# Minibinder design against an Achromobacter spanius pentapeptide repeat protein

The binder covers a patch of neighbouring loops on a pentapeptide repeat-containing protein from Achromobacter spanius, where exposed aromatic and isoleucine side chains lie beside polar and charged ones.

Target sequence, possibly one domain of the protein: MGSKLSGVKMVEAWLINSYFMRVIARNSDFTNAIAICADFSNGDFTGATLCNLDVRFASLERTKLVGADVRVKNAEDASWHGAPDDENTIWPSNPDPGEAGSKKMP

Starting minibinder, 92 residues: SFRFSPGNVAVLFVDDPEEVEAELRERLSARIGDRFRAAPGRTPSGASLVVVKLADDLSEEEKAEAERIIAEVVPRDEDGEPSRAARERFLQ

Predicted complex (target, then binder):
């Protein structure tokens, strides 16, 4: 579970209603994947690339996003409570994604 | 009437997502073959839905036909746009 998803490529993956709770997916690539209704809670996505990942109705609660590229689609429709990040985390701008969106979530 | 979001993704709130998915697959495949995907889903609040993704290379006519099919299969709520109304309830 842990390292078996680290570095994995999930580019354009179809992840609707998928369970990824507590998964270790460091430095993974979810670019252009569709994760509507997916549960990523309590996972470790340190350094992962989530560009254009569709996260509608997804949970990223308590998901480690340290150093991750979190320029997802529809970020406002997902739950981010308690997700730790750092100054290297790239957040989407409101409403545009961008490097300026590296703001910390309190 | 129904319209796809940018990216050709539709989120359809329904009470019986497996039955709706099966009907959409039958009718969409008759018109556009395998150039779509569909799957059931459930929000954290427990609402059931079907997601449909159309291939990016469909013509405008094929996309319009898919939209008509979805409007016929998915019951219309009082707003006339099931995905939008359900999303608004979710966000409230």
């Amino acid at each position: 579970m842990g390292s078996k998803l680290s570095g994995v490529k999930m580019v354009e993956a179809w992840l609707i209603n998928s369970y990824f709770m507590r998964v270790i997916a460091r430095n993974s690539d979810f670019t252009n994947a569709i994760a509507i209704c997916a549960d990523f809670s309590n996972g470790d996505f340190t350094g992962a690339t989530l560009c254009n990942l569709d996260v509608r109705f997804a949970s990223l609660e308590r998901t480690k996003l340290v150093g991750a590229d979190v320029r997802v689609k529809n970020a406002e429709d997902a739950s981010w409570h308690g997700a730790p990040d750092d100054e290297n985390t790239i957040w989407p701008s409101n409403p545009d994604p961008g490097e300026a969106g590296s703001k910390k979530m309190p | 009437s129904f319209r796809f979001s940018p990216g050709n993704v539709a989120v359809l709130f329904v009470d019986d997502p497996e039955e709706v998915e099966a009907e959409l697959r039958e009718r969409l495949s008759a018109r556009i073959g395998d150039r779509f995907r569909a799957a059931p889903g459930r929000t954290p609040s427990g609402a059931s839905l079907v997601v449909v993704k159309l291939a990016d290379d469909l013509s405008e006519e094929e996309k319009a036909e898919a939209e008509r099919i979805i409007a016929e299969v998915v019951p219309r709520d009082e707003d006339g746009e099931p995905s939008r109304a359900a999303r608004e309830r979710f966000l409230q």

The starting binder meets this patch mainly with its strands. Its R37, A39 and K53 lie against target W14, while A39, V51 and K53 between them cover target I16, I34 and I36. Binder F13, T43, P44, L49 and F90 gather around target F57.

None of these binders has been made or assayed, so all structures and binding effects are predictions. Each mutant is built on and compared with the template, the best design so far. Changes are always in the binder.

## 1. P40F

With P40F, computed binding goes down. P40, in strand 2, only grazes target I16 and N17, and the mutant cannot be placed reliably on the target. The proline may matter for local shape, or the phenyl ring may not fit.

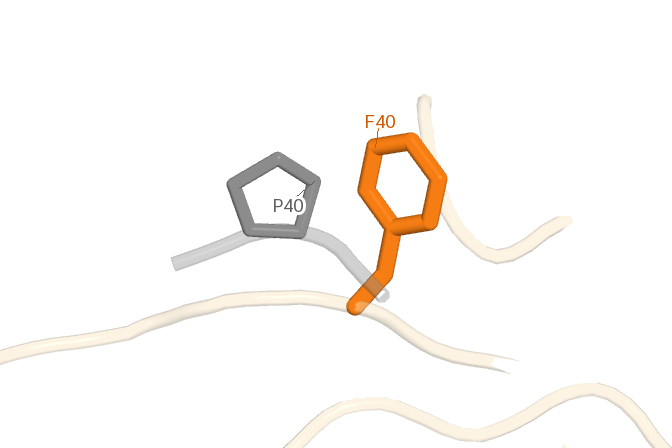
P40F, with the old side chain gray and the new one orange; target residues, blue in close-ups, are too distant to appear here. These views use one predicted model apiece and draw its polar contacts as dashes; the text counts only contacts that most of the models share.

## 2. R37V and R87Y

The mutant carrying R37V and R87Y is predicted to bind more weakly. R37 in strand 2 rests against target W14, whereas R87 in helix 3 has no lasting contact. Valine may be too short to cover the indole, but the mutant's placement is uncertain and neither change is isolated.

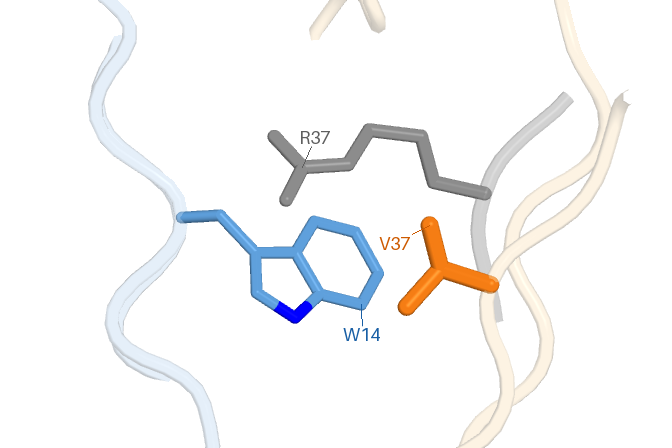
R37V beside target W14.

## 3. A38S and V51T

Together, A38S and V51T are predicted to impair binding. A38 in strand 2 brushes target W14, and V51 in strand 3 sits on target I16 and I36. A hydroxyl between these isoleucines could be costly to bury, though no dependable complex emerges and the serine may share the blame.

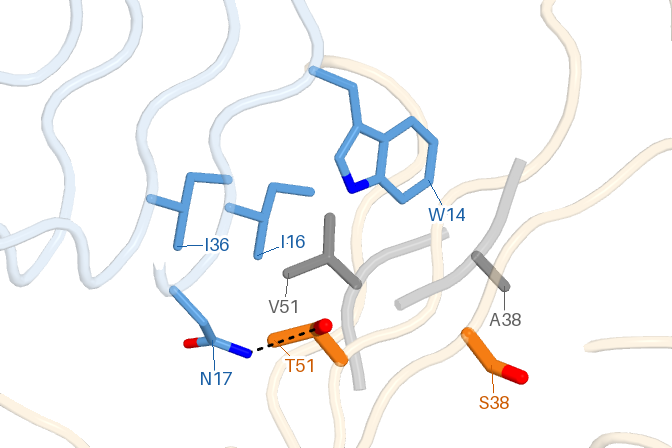
V51T and A38S with target W14, I16, N17 and I36.

## 4. S5T and A38G

Combining S5T with A38G gives a mutant that is inferior by the score. Loop residue S5 has no stable target contact, and A38 only a faint one with target W14. Glycine might loosen strand 2, but there is no trustworthy bound model to show the cause.

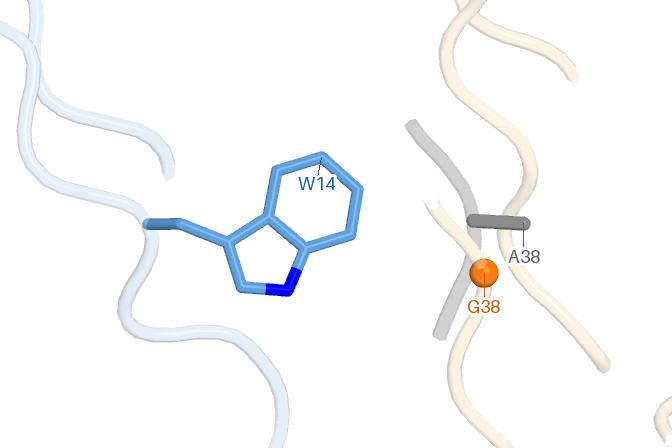
A38G next to target W14.

## 5. V9P and F90R

With V9P and F90R, computed binding goes up, and this mutant becomes the template. Loop residue V9 only skims target I34, I36 and R56. Proline settles against both isoleucines, and its backbone hydrogen-bonds to target R56. In helix 3, R90 gives up the contact that F90 makes with target F57. The new contacts suggest that a stiffer, better-seated loop is responsible, although proline is not tried alone.

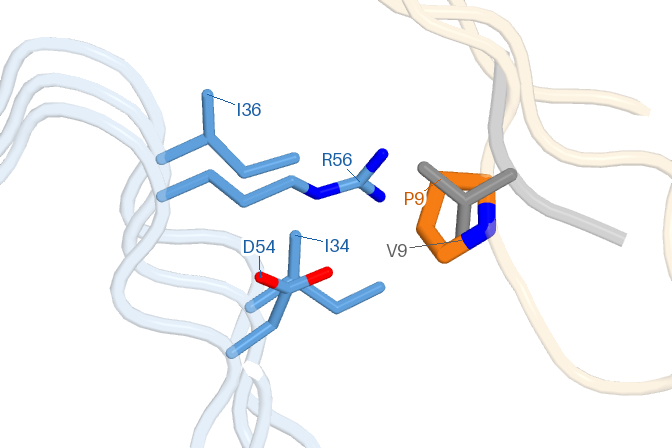
V9P among target I34, I36, D54 and R56.

## 6. R42K and L49Q

The R42K and L49Q mutant is expected to be a weaker binder. In strand 2, lysine grazes target N17 and C37 just as arginine does. In strand 3, Q49 keeps leucine's contact with target C37 and hydrogen-bonds to target N17, but leaves target F57.

Elsewhere, binder A39 loses target W14 and I16, and binder T43 loses target F57. Binder V11, P40 and P44 gain contacts with target F57, N17 and C37, respectively. These gains apparently do not repay the lost aromatic coverage.

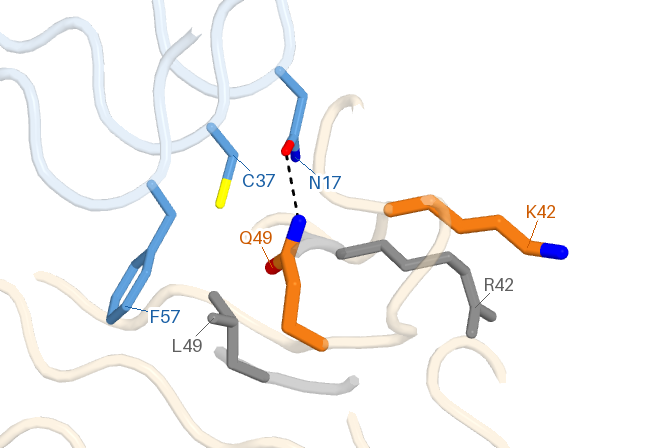
L49Q and R42K with target N17, C37 and F57.

## 7. P9E

P9E is predicted to impair binding. Glutamate forms a salt bridge with target R56, but also approaches the like charge of target D54. Proline's backbone hydrogen bond and its contacts with target I34 and I36 disappear. The repulsion and these losses probably outweigh the salt bridge.

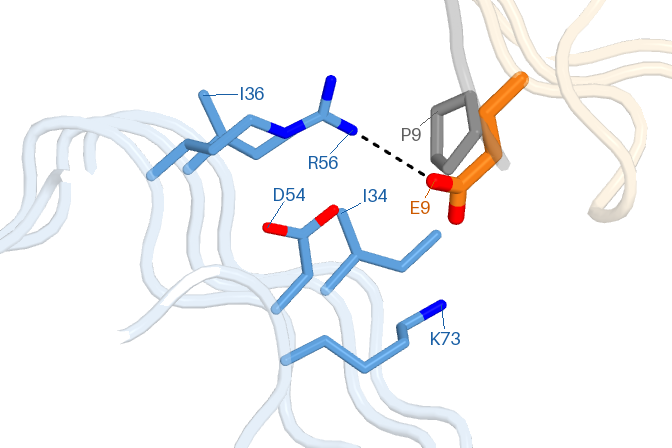
P9E with target I34, I36, D54, R56 and K73.

## 8. L49F

Computed binding goes down sharply with L49F. Leucine fits against target C37 and F57, while the mutant finds no convincing bound position. Phenylalanine is also hydrophobic, so its bulk and rigid shape are the likely problem.

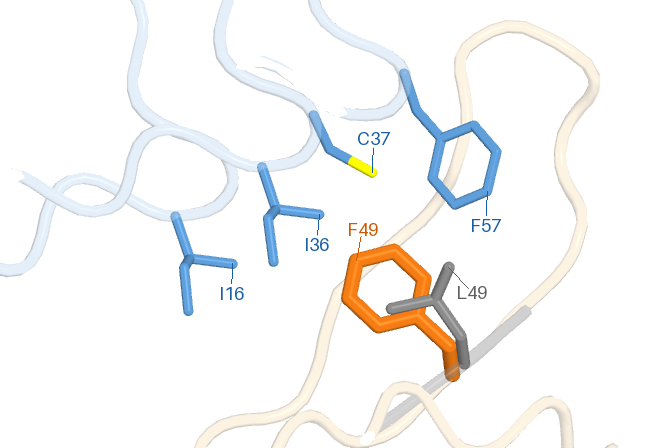
L49F with target I16, I36, C37 and F57.

## 9. A39Q

The A39Q mutant is predicted to bind more tightly and takes over as the template. Glutamine in strand 2 preserves alanine's contacts with target W14 and I16, and adds hydrogen bonds to that tryptophan and to the isoleucine's backbone. Its methylenes seem to suit the nonpolar surface while its amide reaches polar groups that alanine cannot use.

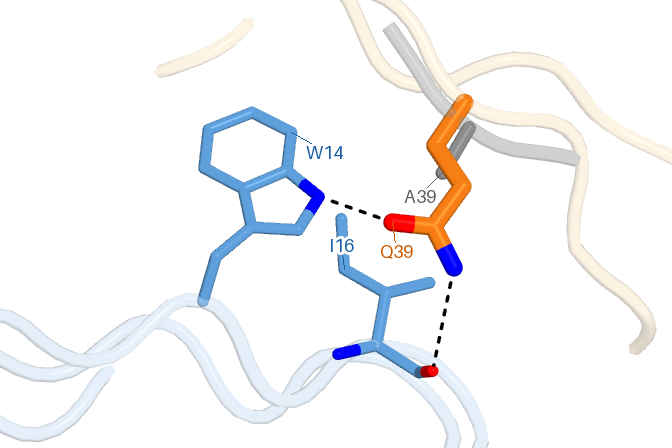
A39Q against target W14 and I16.

## 10. N8Q and G41A

N8Q with G41A is superior by the score, and both changes enter the template. Loop residue N8 lightly touches target R56 and K73, whereas the longer glutamine hydrogen-bonds to target N74. A41 in strand 2 stays at the fringe of target I16 and N17 and now brushes C37 too. Binder P9's contact with target I36 is also re-established. Glutamine's reach is a plausible cause, but the two effects cannot be separated.

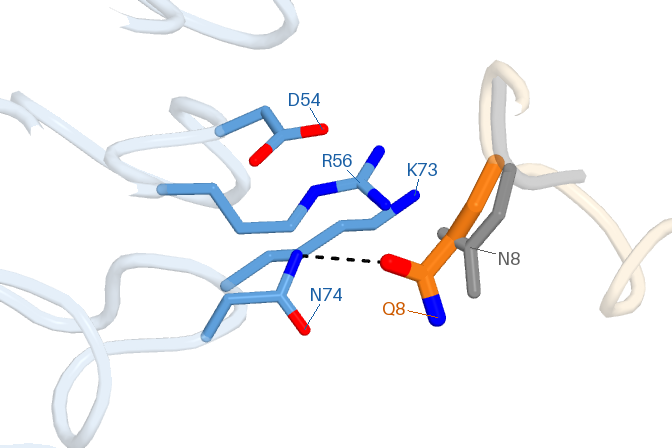
N8Q with target D54, R56, K73 and N74.

## 11. D79N

D79N leaves computed binding about the same and is not kept. Neither side chain at this loop position holds a target contact, so the charge appears unimportant to the interface.

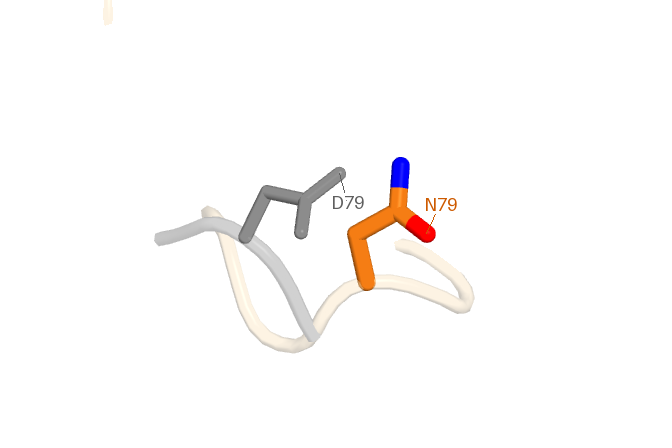
D79N, with the old binder laid onto the new pose and no target residue near enough to draw.

## 12. P9M and R42E

The mutant with P9M and R42E is expected to be a much weaker binder. Methionine still covers target I34 and I36, but the backbone hydrogen bond to target R56 is gone, and binder V11 loses target I36. E42 retains the backbone hydrogen bond that R42 makes to target N17 in the current template. Losing proline's constraint may unseat the loop, though the charge reversal could also contribute.

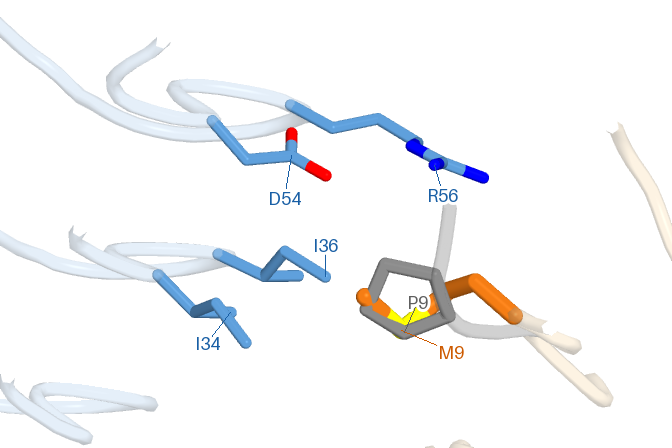
P9M with target I34, I36, D54 and R56.

## 13. D56S

The D56S mutant is level with the template by the score and is set aside. This binder loop position has no steady partner on the target before or after. Binder R89 gains a contact with target F57, without evident benefit.

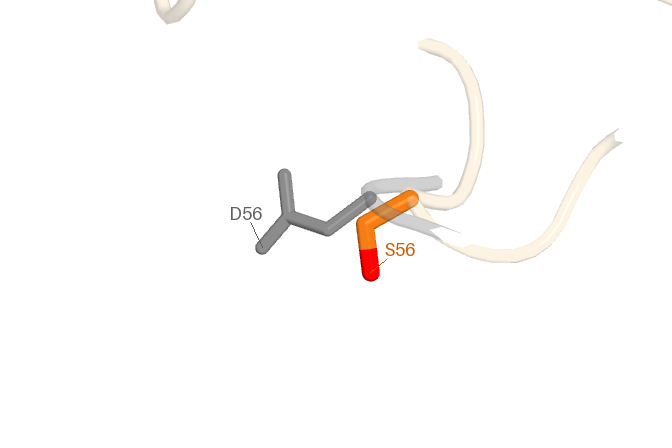
D56S, with no target residue close enough to show.

## 14. E78K and A86T

E78K and A86T together are predicted to have little effect on binding, so the template stands. Neither position, in a loop and helix 3 respectively, engages the target. Binder A41 closes on target N17 and binder L49 on target C37, but these shifts bring no clear gain.

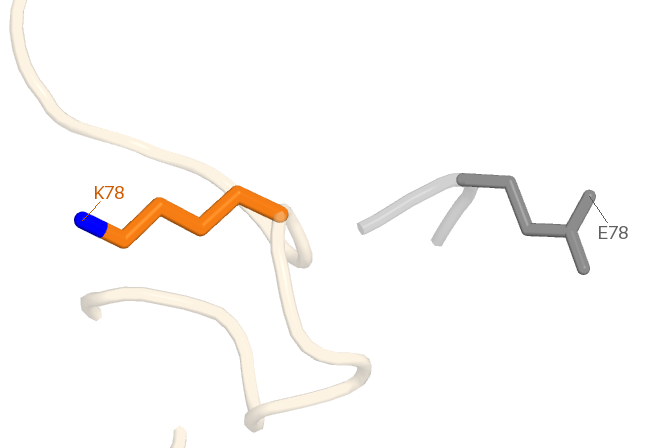
E78K, with the old binder overlaid on the new pose and no target residue in range.

## 15. E26A and S83D

With E26A and S83D, computed binding is essentially unchanged, and neither is retained. Position 26 in helix 1 and position 83 in a loop lack persistent target contacts in both designs, which probably explains their tolerance of altered charge.

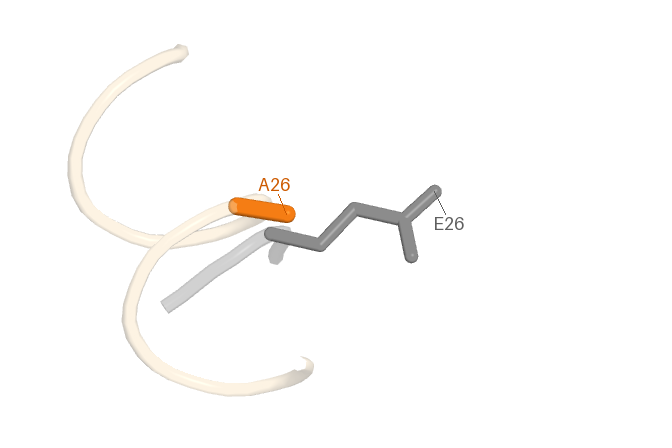
E26A, with no target residue near enough to appear.

## 16. A86T

A86T alone is expected to bind about as well as the template, which stays in place. Neither alanine nor threonine makes a lasting target contact, in agreement with mutant 14.

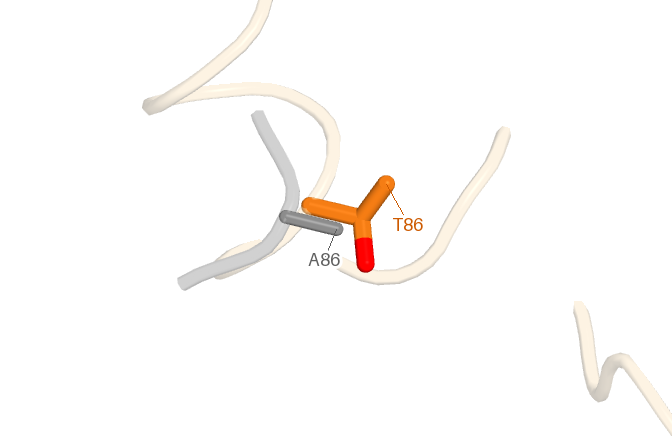
A86T, with no target residue within drawing distance.

## 17. K53L

K53L is predicted to impair binding severely. Lysine in strand 3 spans target W14 and I34. Leucine keeps only the tryptophan contact, and binder V11 loses target I36. Lysine's long aliphatic stem probably supplies a reach that the shorter, branched leucine lacks.

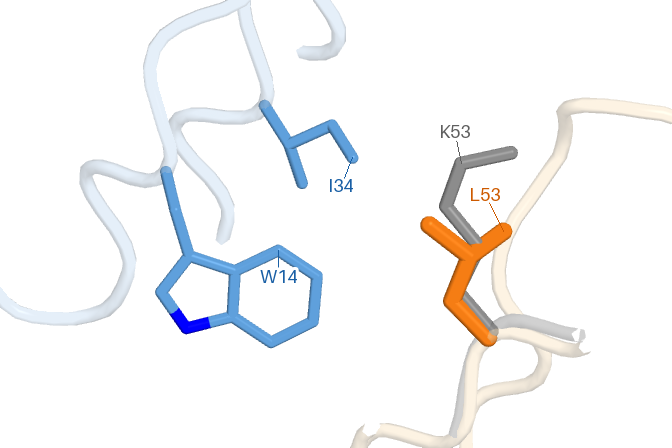
K53L with target W14 and I34.

## 18. R37K

Computed binding holds steady with R37K, which is not carried forward. Lysine lies against target W14 as arginine does, and binder L49 gains contact with target C37. Either long, positively charged side chain seems able to cover the indole.

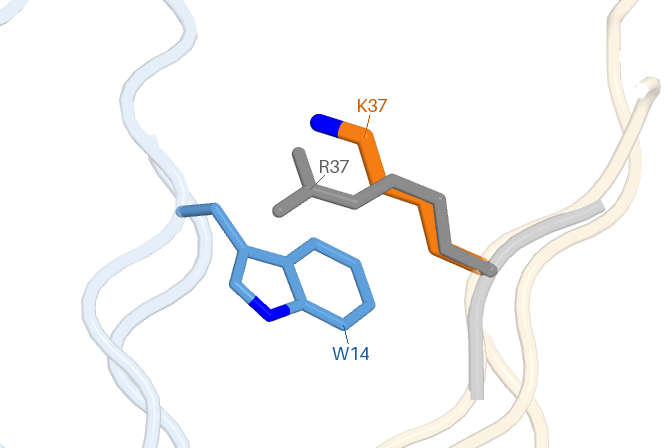
R37K alongside target W14.

## 19. R42P

The R42P mutant is predicted to bind far more weakly. The backbone hydrogen bond to target N17 gives way to glancing contacts with target N17 and C37, and binder V11 loses target I36. Proline has no backbone NH and restricts strand geometry, either of which could explain the loss.

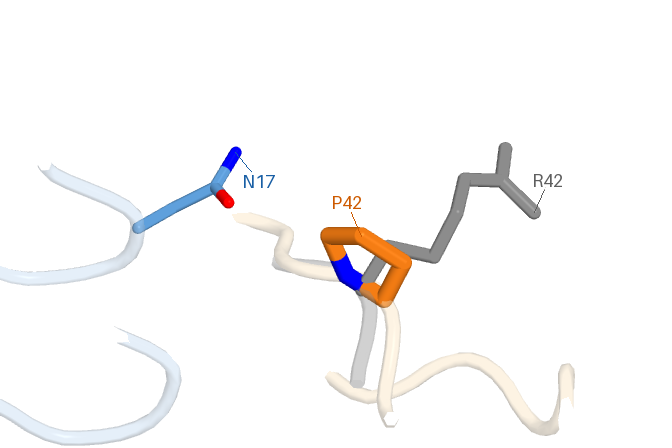
R42P near target N17.

## The best design

Mutant 10 is the best overall, carrying N8Q, V9P, A39Q, G41A and F90R. It is predicted to bind far more tightly than the starting design, and its interface is modelled with confidence.

Final sequence: SFRFSPGQPAVLFVDDPEEVEAELRERLSARIGDRFRAQPARTPSGASLVVVKLADDLSEEEKAEAERIIAEVVPRDEDGEPSRAARERRLQ

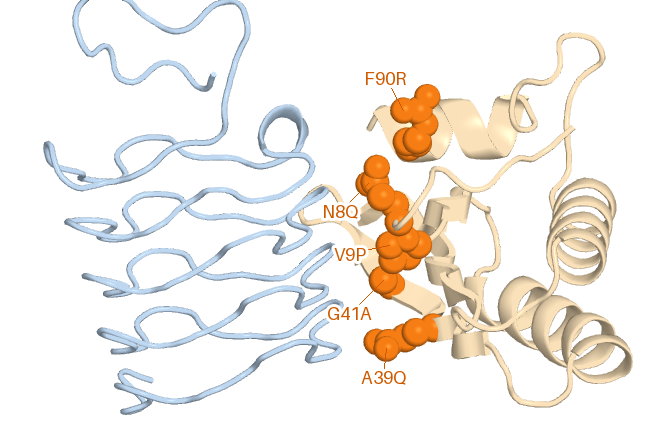
The final complex, with the target pale blue, the binder pale orange and side chains that differ from the start as orange spheres.

## What this target wants from a binder

Around target W14, the predictions favor long side chains with nonpolar stems and polar tips: arginine or lysine at binder position 37, glutamine at 39 and lysine at 53. Over the target's isoleucines they favor compact nonpolar residues, namely binder P9, V11 and V51. Binder F13 and T43 cover target F57, though neither is varied, and leucine is the preferred residue of those tried at binder position 49.

Hydrogen bonds complete the modelled interface. Binder Q8 reaches target N74, Q39 bonds to target W14 and I16, and the backbones of P9 and R42 engage target R56 and N17, respectively.

The predictions argue against phenylalanine at binder positions 40 and 49, glutamate at 9, proline at 42 and leucine at 53. Polar replacements at 49 and 51, methionine at 9, valine at 37 and changes to A38 also look unfavorable, but appear only in paired changes. Changes confined to positions away from the interface leave computed binding about where it is.